Substitutions in a nanobody against a glutaredoxin domain-containing protein

The target is a glutaredoxin domain-containing protein from Chloroflexota.

Target sequence: MPLTLVMINRTSGCPQSTLARRILDDLGVDYVEQHYDVDPAVRERLLRWTGFLSIPTLYVADGDPAQPISPPEPITPGTSPRGIDRGSMLTEPSTDQLLAWLRKHGLTRASEWVLG

Starting nanobody, numbered sequentially along the chain: QVQLVESGGGLVQAGGSLRLSCAASGRTDSIAAMGWFRQAPGKEREFVAAIYLLIGETYYADSVKGRFTISRDNAKNTVYLQMNSLKPEDTAVYYCAARLRTPGDRGGKRRFAYWGQGTQVTVSS

Backbone model:
């Protein structure tokens, strides 16, 4: 089944979400964005998964974009999920954390440089 | 809307080194990656090296791995190709190229859309 990368964000940007989007766009990684400030179901899932409204939150899905391919690894309630590789899910990553996580899930595809 | 200017080519003996530079101007904020291609007489243009400007990830053709190094200076919008242990088969016109960012929610292909005029590298035996 084809994997889908989902990024939960908000429509009014923030620096960390802008950087994550730019990295994905530079790499040519396909993804869909969901916005917690527009969609109440997205907001509810974000709060349930992270304990906060922490963005960007990225996860891998394989059919239903509302469902990660596996439950994110638990974290202690009330502690920050920032930068923690939770398997299917990653919240507020650094550039290096994002790149490593994308490679782990095979989302950066082997780079074949094509003349246009 | 993006202009690329190469420099640093020339004549060098086998085993020698050269450093190529490529300065970008214009809408440089839209560039995702820059790279180098080369074309020897009678041959097709071939990939040499590329770098993603934001993240610094690099890629090399097998024929140059371990001998060539690509780097960038984002403050100057410039990429460099350090070429060491040069061989006569490295003789070619070297072209700088730039690829634009492709938004992920719209899809797209990775291709180099902008090209410099090329700089000659000649490696003598």
């Amino acid at each position: 089944m084809p994997l889908t990368l989902v990024m939960i964000n908000r429509t009014s940007g923030c620096p960390q979400s802008t950087l994550a989007r730019r990295i994905l766009d530079d790499l040519g990684v396909d993804y869909v964005e969901q916005h917690y400030d527009v969609d109440p179901a997205v907001r509810e899932r974000l709060l349930r998964w992270t304990g906060f409204l922490s963005i960007p939150t990225l996860y891998v899905a394989d059919g239903d974009p509302a469902q990660p391919i596996s439950p994110p690894e638990p974290i202690t309630p009330g502690t920050s999920p920032r930068g923690i590789d939770r398997g299917s899910m990653l919240t507020e990553p650094s550039t290096d954390q994002l790149l490593a996580w994308l490679r782990k899930h095979g989302l950066t595809r082997a780079s074949e440089w094509v003349l246009g | 809307q993006v202009q690329l200017v190469e420099s640093g080519g020339g004549l060098v003996q086998a085993g020698g080194s050269l450093r190529l530079s490529c300065a970008a101007s214009g809408r440089t904020d839209s560039i995702a990656a820059m790279g180098w291609f080369r074309q020897a007489p009678g041959k097709e243009r071939e990939f040499v090296a590329a770098i993603y400007l934001l993240i610094g990830e690099t890629y090399y053709a097998d024929s140059v791995k371990g001998r060539f190094t690509i780097s960038r200076d984002n403050a100057k919008n410039t990429v460099y190709l350090q070429m060491n242990s040069l061989k006569p088969e490295d003789t070619a016109v070297y072209y700088c190229a730039a690829r634009l960012r492709t938004p992920g929610d719209r899809g797209g292909k990775r291709r180099f859309a902008y090209w410099g005029q090329g700089t000659q590298v000649t490696v003598s035996s």

All structures and binding effects here are computed rather than measured, and they may be mistaken.

Trial 1. Versus the starting design, Glu57→Lys, Arg101→Lys and Phe112→Glu together are predicted to bind far worse. In the starting binder, Glu57 in CDR2 forms a salt bridge with target Arg103. In CDR3, Arg101 forms another with target Asp26, and Phe112 rests against target Trp113. The variant has no reliably modelled binding position. Reversing a paired charge and putting a carboxylate beside an aromatic ring are both plausible causes, but their effects cannot be separated.

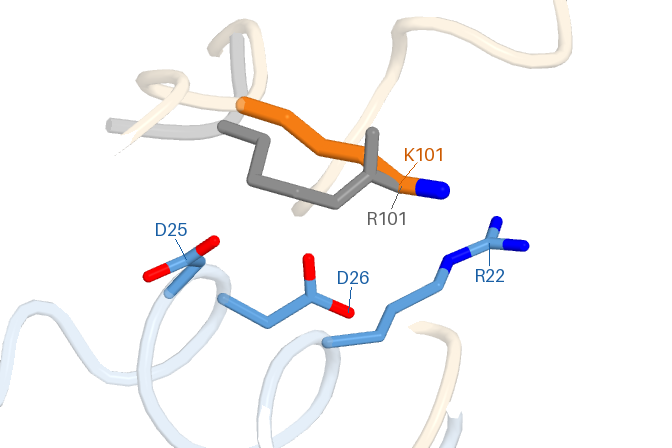
Arg101→Lys, with the variant laid onto the earlier pose, showing the old side chain in gray, the new one in orange and target Arg22, Asp25 and Asp26 in blue. In every panel, a dashed line is a polar contact in that particular model; the discussion ignores those that don't recur across predictions.

Trial 2. The prediction for Tyr52→Asn with Arg99→Leu is a large loss of binding. Tyr52 in CDR2 lies across target Asp26, Leu27 and Trp113, while Arg99 in CDR3 touches that tryptophan and hydrogen-bonds to the backbone of target Asp26. The variant cannot be placed with confidence. Asparagine is probably too small to cover the same surface, and a leucine side chain cannot donate a hydrogen bond.

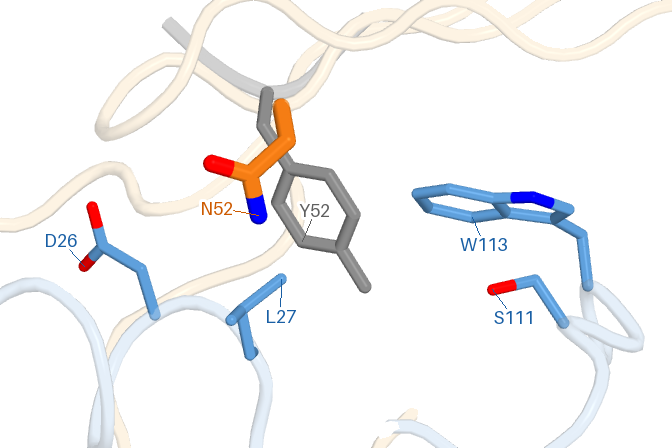
Tyr52→Asn, with the variant laid onto the earlier pose, beside target Asp26, Leu27, Ser111 and Trp113.

Trial 3. With Arg99→His, Thr102→Gln and Arg110→Asn, predicted binding is about on par with the starting design. Among these CDR3 residues, His99 loses the arginine's contacts, and Gln102 only grazes target Asp25, as threonine does. Asn110 removes a positive charge near target Arg109 and meets target Trp113. The loop also gains contacts with target Asp30 and Arg109, while binder Tyr52 leaves target Asp26. Gains and losses may cancel, and the starting design stays.

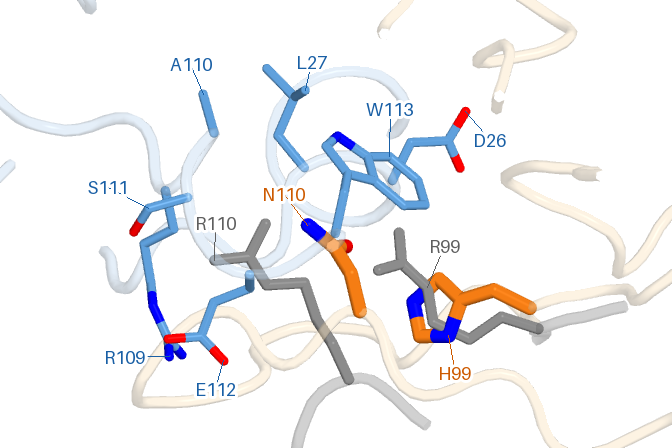
Arg110→Asn and Arg99→His, with target residues including Asp26, Arg109 and Trp113.

Trial 4. The Ile55→Leu variant is predicted to lose a great deal of affinity. Ile55 in CDR2 sits against Ile23 and Leu99, hydrophobic residues on the target's helices, and with leucine no dependable complex emerges. The two side chains have the same atoms but branch at different points, which suggests that this patch is sensitive to shape as well as hydrophobicity.

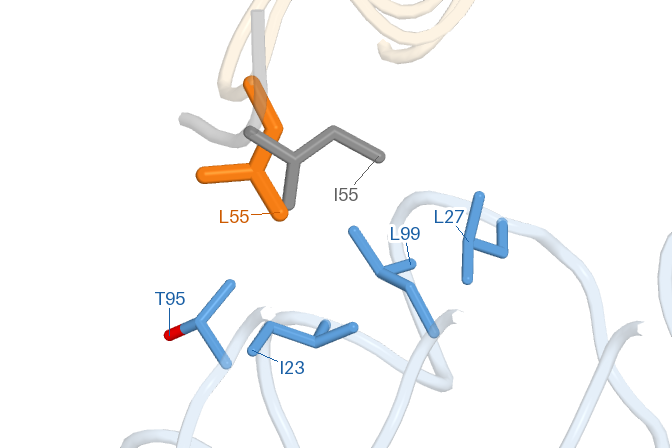
Ile55→Leu beside target Ile23, Leu27, Thr95 and Leu99.

Trial 5. The computed effect of Leu54→Phe with Arg110→Ser on binding is positive. Leu54 in CDR2 contacts target Arg22, and the larger ring keeps that contact while reaching target Leu19, about a helical turn away. Ser110 makes no lasting contact but removes the like charge near target Arg109, and the backbone of binder Gly108 gains a hydrogen bond to target Asp30. Wider packing or reduced repulsion could contribute. Both substitutions are carried forward.

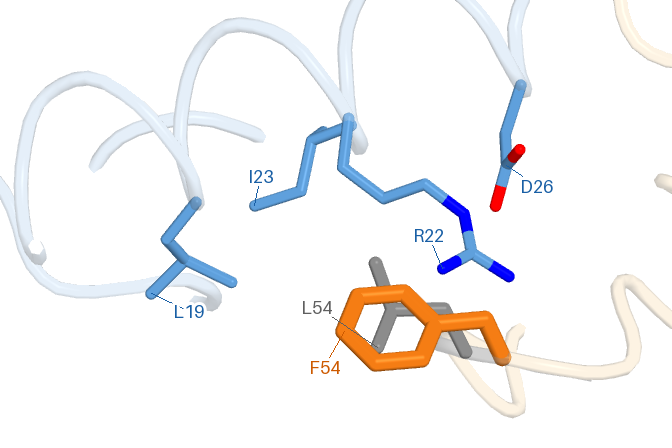
Leu54→Phe beside target Leu19, Arg22, Ile23 and Asp26.

Trial 6. Versus the best design so far, Arg101→Leu, Lys109→His and Ser110→Thr are expected to bind far worse. Before the change, Arg101 lies along target Arg22, Asp25 and Asp26, forming a salt bridge with the last. Binder Lys109 touches target Glu112, and Ser110 has no steady partner. The variant's placement is uncertain, but removing positive charges from beside acidic target residues is a likely cost.

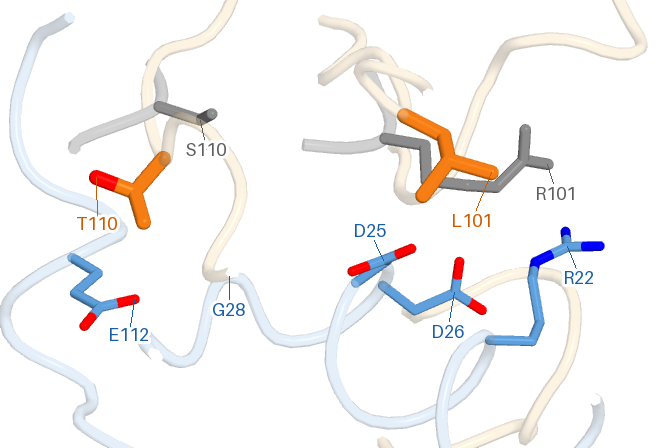
Arg101→Leu and Ser110→Thr, with target Arg22, Asp25, Asp26, Gly28 and Glu112.

Trial 7. The prediction for Ala33→Pro, Asp105→Gly and Ser110→Arg is a gain in binding. Pro33 in CDR1 meets target Trp113, which alanine no longer steadily reaches at this stage. Asp105 only brushes target Tyr31, whereas glycine also skims target Asp25, Val29 and Asp30, so shedding a negative charge may suit this acidic stretch. Position 110 has no stable contact either way, and binder Glu57 gains one with target Leu99. All three substitutions are kept, though none can be credited alone.

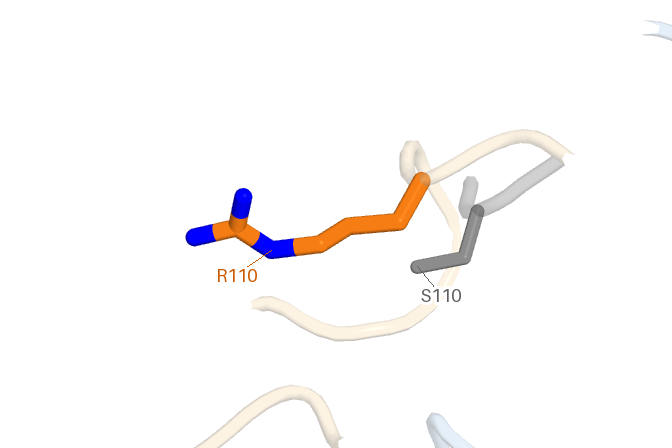
Ser110→Arg, with no target residue close enough to be drawn.

Trial 8. With Ala32→Asn, Arg99→Met and Arg101→His, the binder is predicted to be much looser than the best design so far. The original residues all converge on target Asp26: Ala32 in CDR1 packs against it, Arg99 bonds to its backbone and Arg101 pairs with its charge. No trustworthy pose is found for the variant, possibly because so much of the aspartate's environment changes at once.

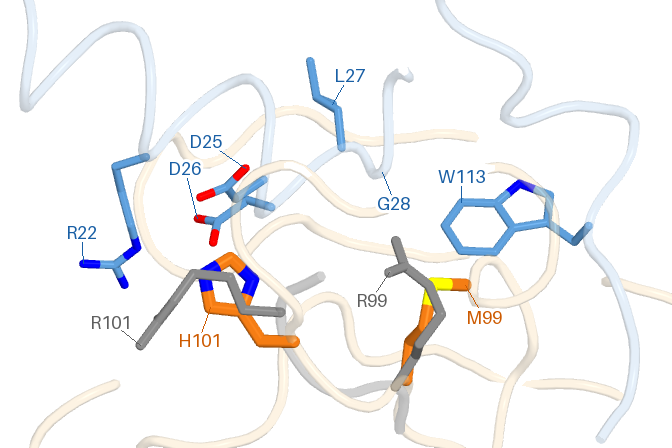
Arg101→His and Arg99→Met, with the variant laid onto the earlier pose, near target Arg22, Asp25, Asp26 and Trp113.

Trial 9. The variant with Phe54→His, Tyr59→Met and Phe112→Tyr loses much of its predicted affinity. His54 hydrogen-bonds to target Arg22 but gives up target Leu19. Met59 in CDR2 keeps target Trp113 and adds target Ala110 and Val114. Tyr112 trades packing against that tryptophan for a bond to its backbone and a contact with target Leu115. Other contacts appear, but binder Pro33 leaves the tryptophan and Arg99 loses its bond to target Asp26. The new interactions apparently fail to repay the lost ones.

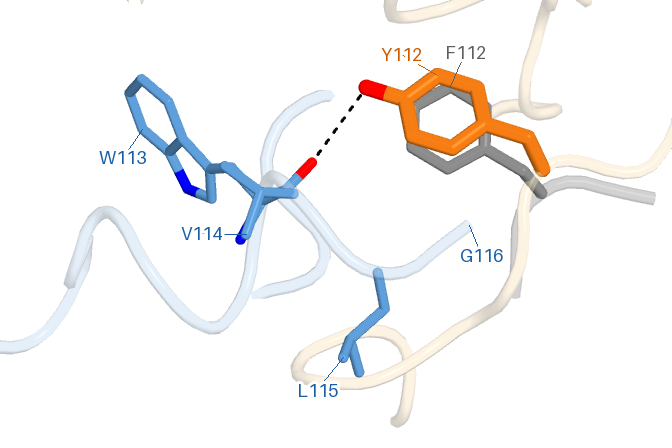
Phe112→Tyr beside target Trp113, Val114, Leu115 and Gly116.

Trial 10. The computed effect of Arg110→Ser on binding is about neutral. Arginine has no persistent contact here, and serine only grazes target Glu112, so there seems little to gain or lose. This hints that Phe54 drives the improvement in trial 5, although the surrounding sequence now differs. The binder keeps Arg110.

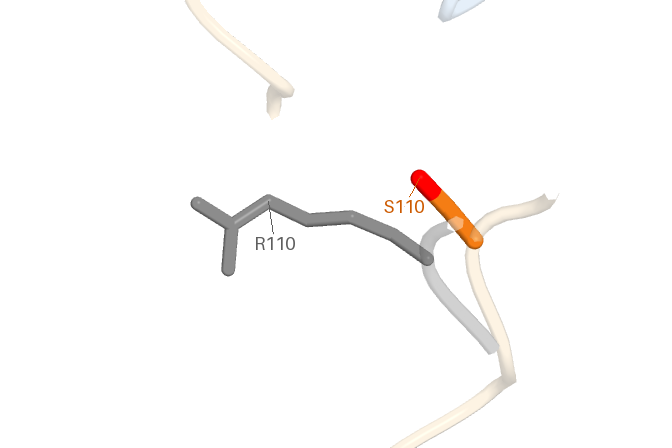
Arg110→Ser, with no target residue near enough to appear.

Trial 11. Versus the best design so far, Arg110→Ser, Arg111→Glu and Ala113→Glu are predicted to bind better. Arg111 in CDR3 rests on target Val114 and Gly116, whereas Glu111 packs against target Trp113 and hydrogen-bonds to it. Binder positions 110 and 113 have no steady contact before or after. Binder Thr102, Gly104 and Arg106 gain hydrogen bonds to the backbone of target Asp25, Tyr31 and Gly28, respectively, while binder Pro33 and Phe37 lose contacts. The benefit may come from CDR3 settling differently as a whole. All three substitutions are carried forward.

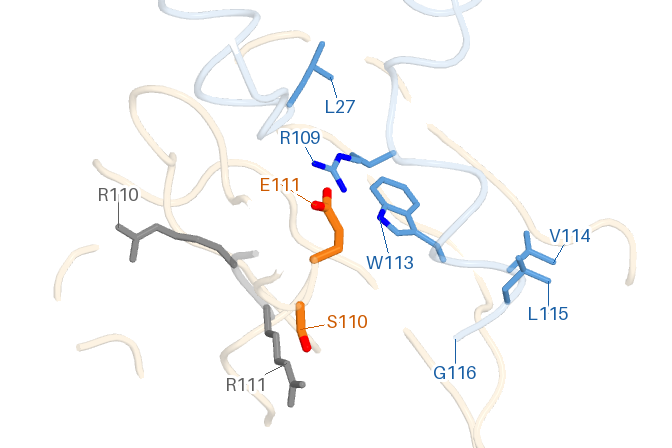
Arg111→Glu and Arg110→Ser, with target residues including Arg109, Trp113, Val114 and Gly116.

Trial 12. The prediction for Tyr52→Met, Phe54→Thr and Ile55→Leu is a large loss of binding. Together the original CDR2 residues cover a largely hydrophobic surface that includes target Leu19, Ile23, Leu27, Leu99 and Trp113. The variant has no convincing modelled position. Leu55 is already harmful alone in trial 4, so the added cost of removing the aromatic rings is unknown.

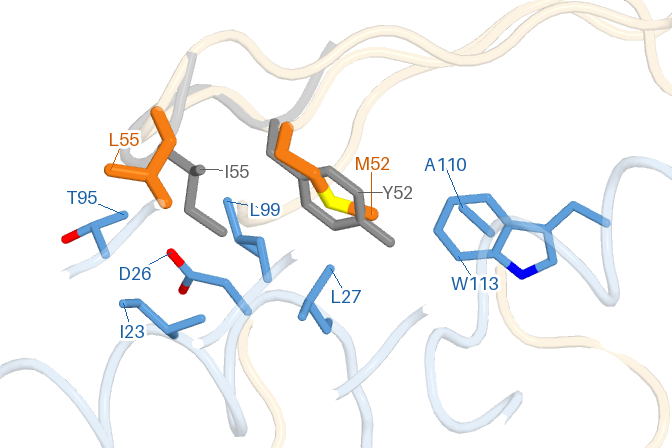
Tyr52→Met and Ile55→Leu, with target residues including Ile23, Leu27, Leu99 and Trp113.

Trial 13. With Arg101→Gln, the binder is expected to be looser than the best design so far. Glutamine still touches target Asp25 and Asp26, but a hydrogen bond replaces the salt bridge to the latter. Binder Thr102 and Arg106 lose hydrogen bonds to the target backbone, while new contacts form with target Arg109, Glu112 and Trp113. Arginine's charge pairing and reach appear to be worth more than any repulsion from nearby target Arg22.

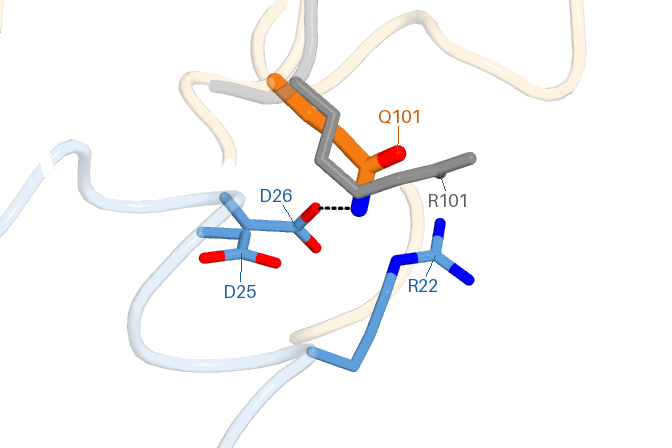
Arg101→Gln beside target Arg22, Asp25 and Asp26.

Trial 14. The Phe54→Leu variant shows a large drop in predicted affinity. Leucine touches target Arg22 and Asp26 but misses target Leu19. Binder Ile55 also loses target Leu27, and CDR3 loses hydrogen bonds to target Asp25 and Tyr31, despite binder gains at target Glu112 and Trp113. This reversal isolates the value of Phe54, whose reach along the helix may help seat the neighboring residues too.

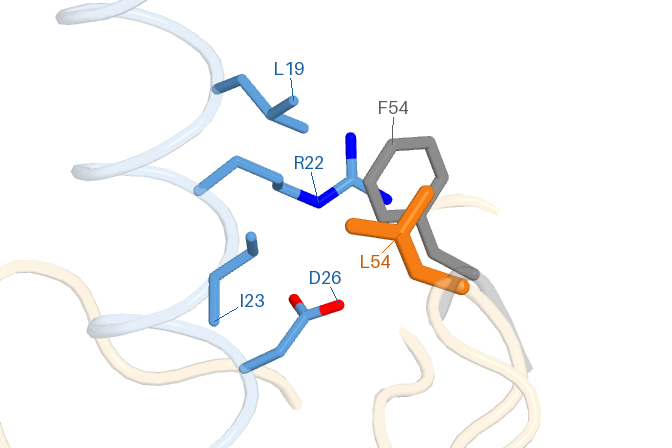
Phe54→Leu beside target Leu19, Arg22, Ile23 and Asp26.

Trial 15. The modelled effect of Gly105→Thr on binding is positive. Glycine only skims the target loop around Tyr31, whereas threonine packs against that tyrosine. The backbone of binder Gly108 gains hydrogen bonds to target Asp30 and Arg109, and Pro33 regains target Trp113, although binder Thr102 and Arg106 lose bonds to the target backbone. A small neutral side chain may add packing without bringing back the original aspartate's charge. Thr105 is kept.

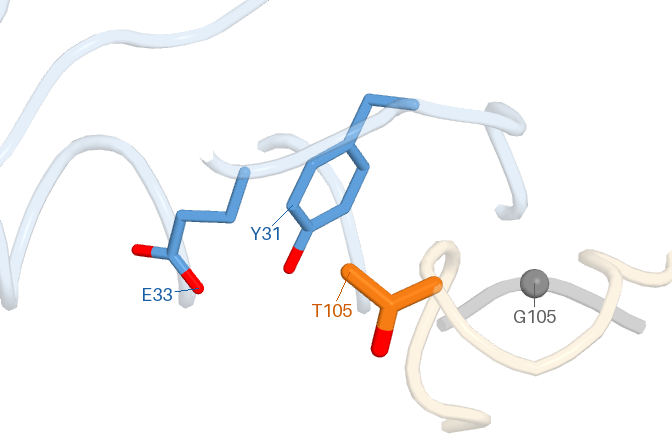
Gly105→Thr, with the old binder laid onto the new pose, beside target Tyr31 and Glu33.

Trial 16. Versus the best design so far, Ile55→Met, Pro103→Gly and Ser110→Pro are predicted to bind far worse. Met55 keeps isoleucine's partners, so its contacts do not explain the drop. Gly103 loses a faint touch on target Asp25. Pro110 rests against target Arg109 and Glu112 but lacks the hydrogen bonds that Ser110 now makes to target Glu112 and Trp113. CDR3 also loses its hold on target Asp30 and Tyr31, while Thr102 regains bonds to target Asp25. Removing one proline and adding another may reshape the loop unfavorably.

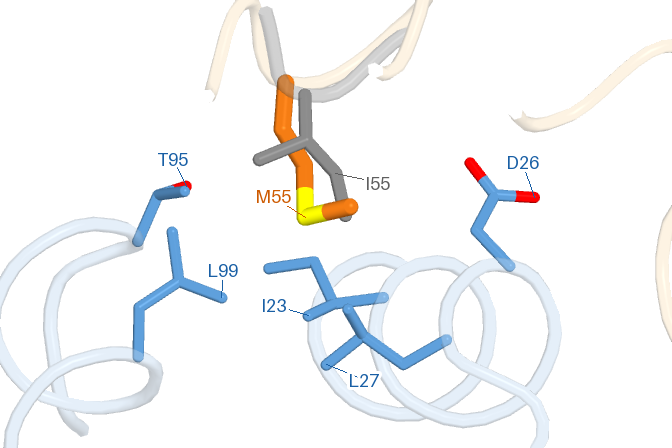
Ile55→Met beside target Ile23, Asp26, Leu27, Thr95 and Leu99.

The best design overall comes from trial 15 and is predicted to bind far better than the start, with a confidently modelled interface. It carries Ala33→Pro, Leu54→Phe, Asp105→Thr, Arg110→Ser, Arg111→Glu and Ala113→Glu.

Final sequence: QVQLVESGGGLVQAGGSLRLSCAASGRTDSIAPMGWFRQAPGKEREFVAAIYLFIGETYYADSVKGRFTISRDNAKNTVYLQMNSLKPEDTAVYYCAARLRTPGTRGGKSEFEYWGQGTQVTVSS

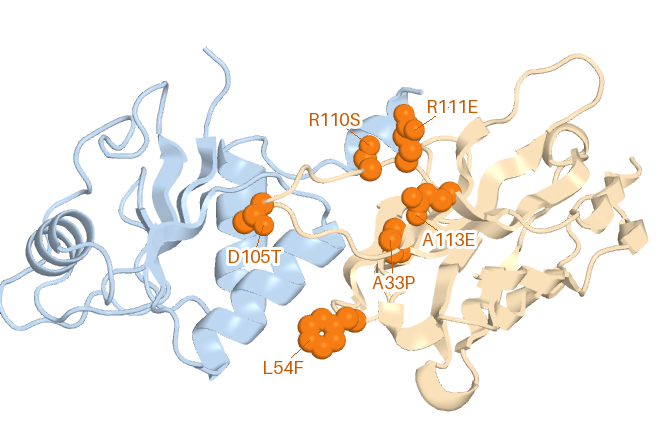
The whole final complex, with the target in pale blue, the binder in pale orange and side chains that differ from the start as orange spheres.

Against this target, the predictions favor a hydrophobic CDR2 shaped to the helices. That means phenylalanine at binder position 54 to reach target Leu19 and Arg22, and isoleucine at 55 against target Ile23, Leu27 and Leu99. The favored design also surrounds target Trp113 with the aromatic binder residues Phe47, Tyr52, Tyr59 and Phe112 and the compact Pro33 and Ala50, although none of these is tested alone.

In CDR3, the predictions favor arginine at 101 to pair with target Asp26, and a small neutral threonine at 105 against target Tyr31, with Gly104 and Gly108 supplying backbone hydrogen bonds. Ser110, Glu111 and Glu113 of the binder are favored as a group, though the serine alone makes little difference and neither glutamate has a steady contact in the final model. Arg99 bonds to the target backbone but can be replaced in at least one combination.

The clearest changes to avoid are leucine at 54 or 55 and removal of the positive charge at 101. With less certainty about the individual causes, the predictions also disfavor combinations that reverse the charge of Glu57 opposite target Arg103, replace the aromatic residues around target Trp113, or relocate a proline within CDR3.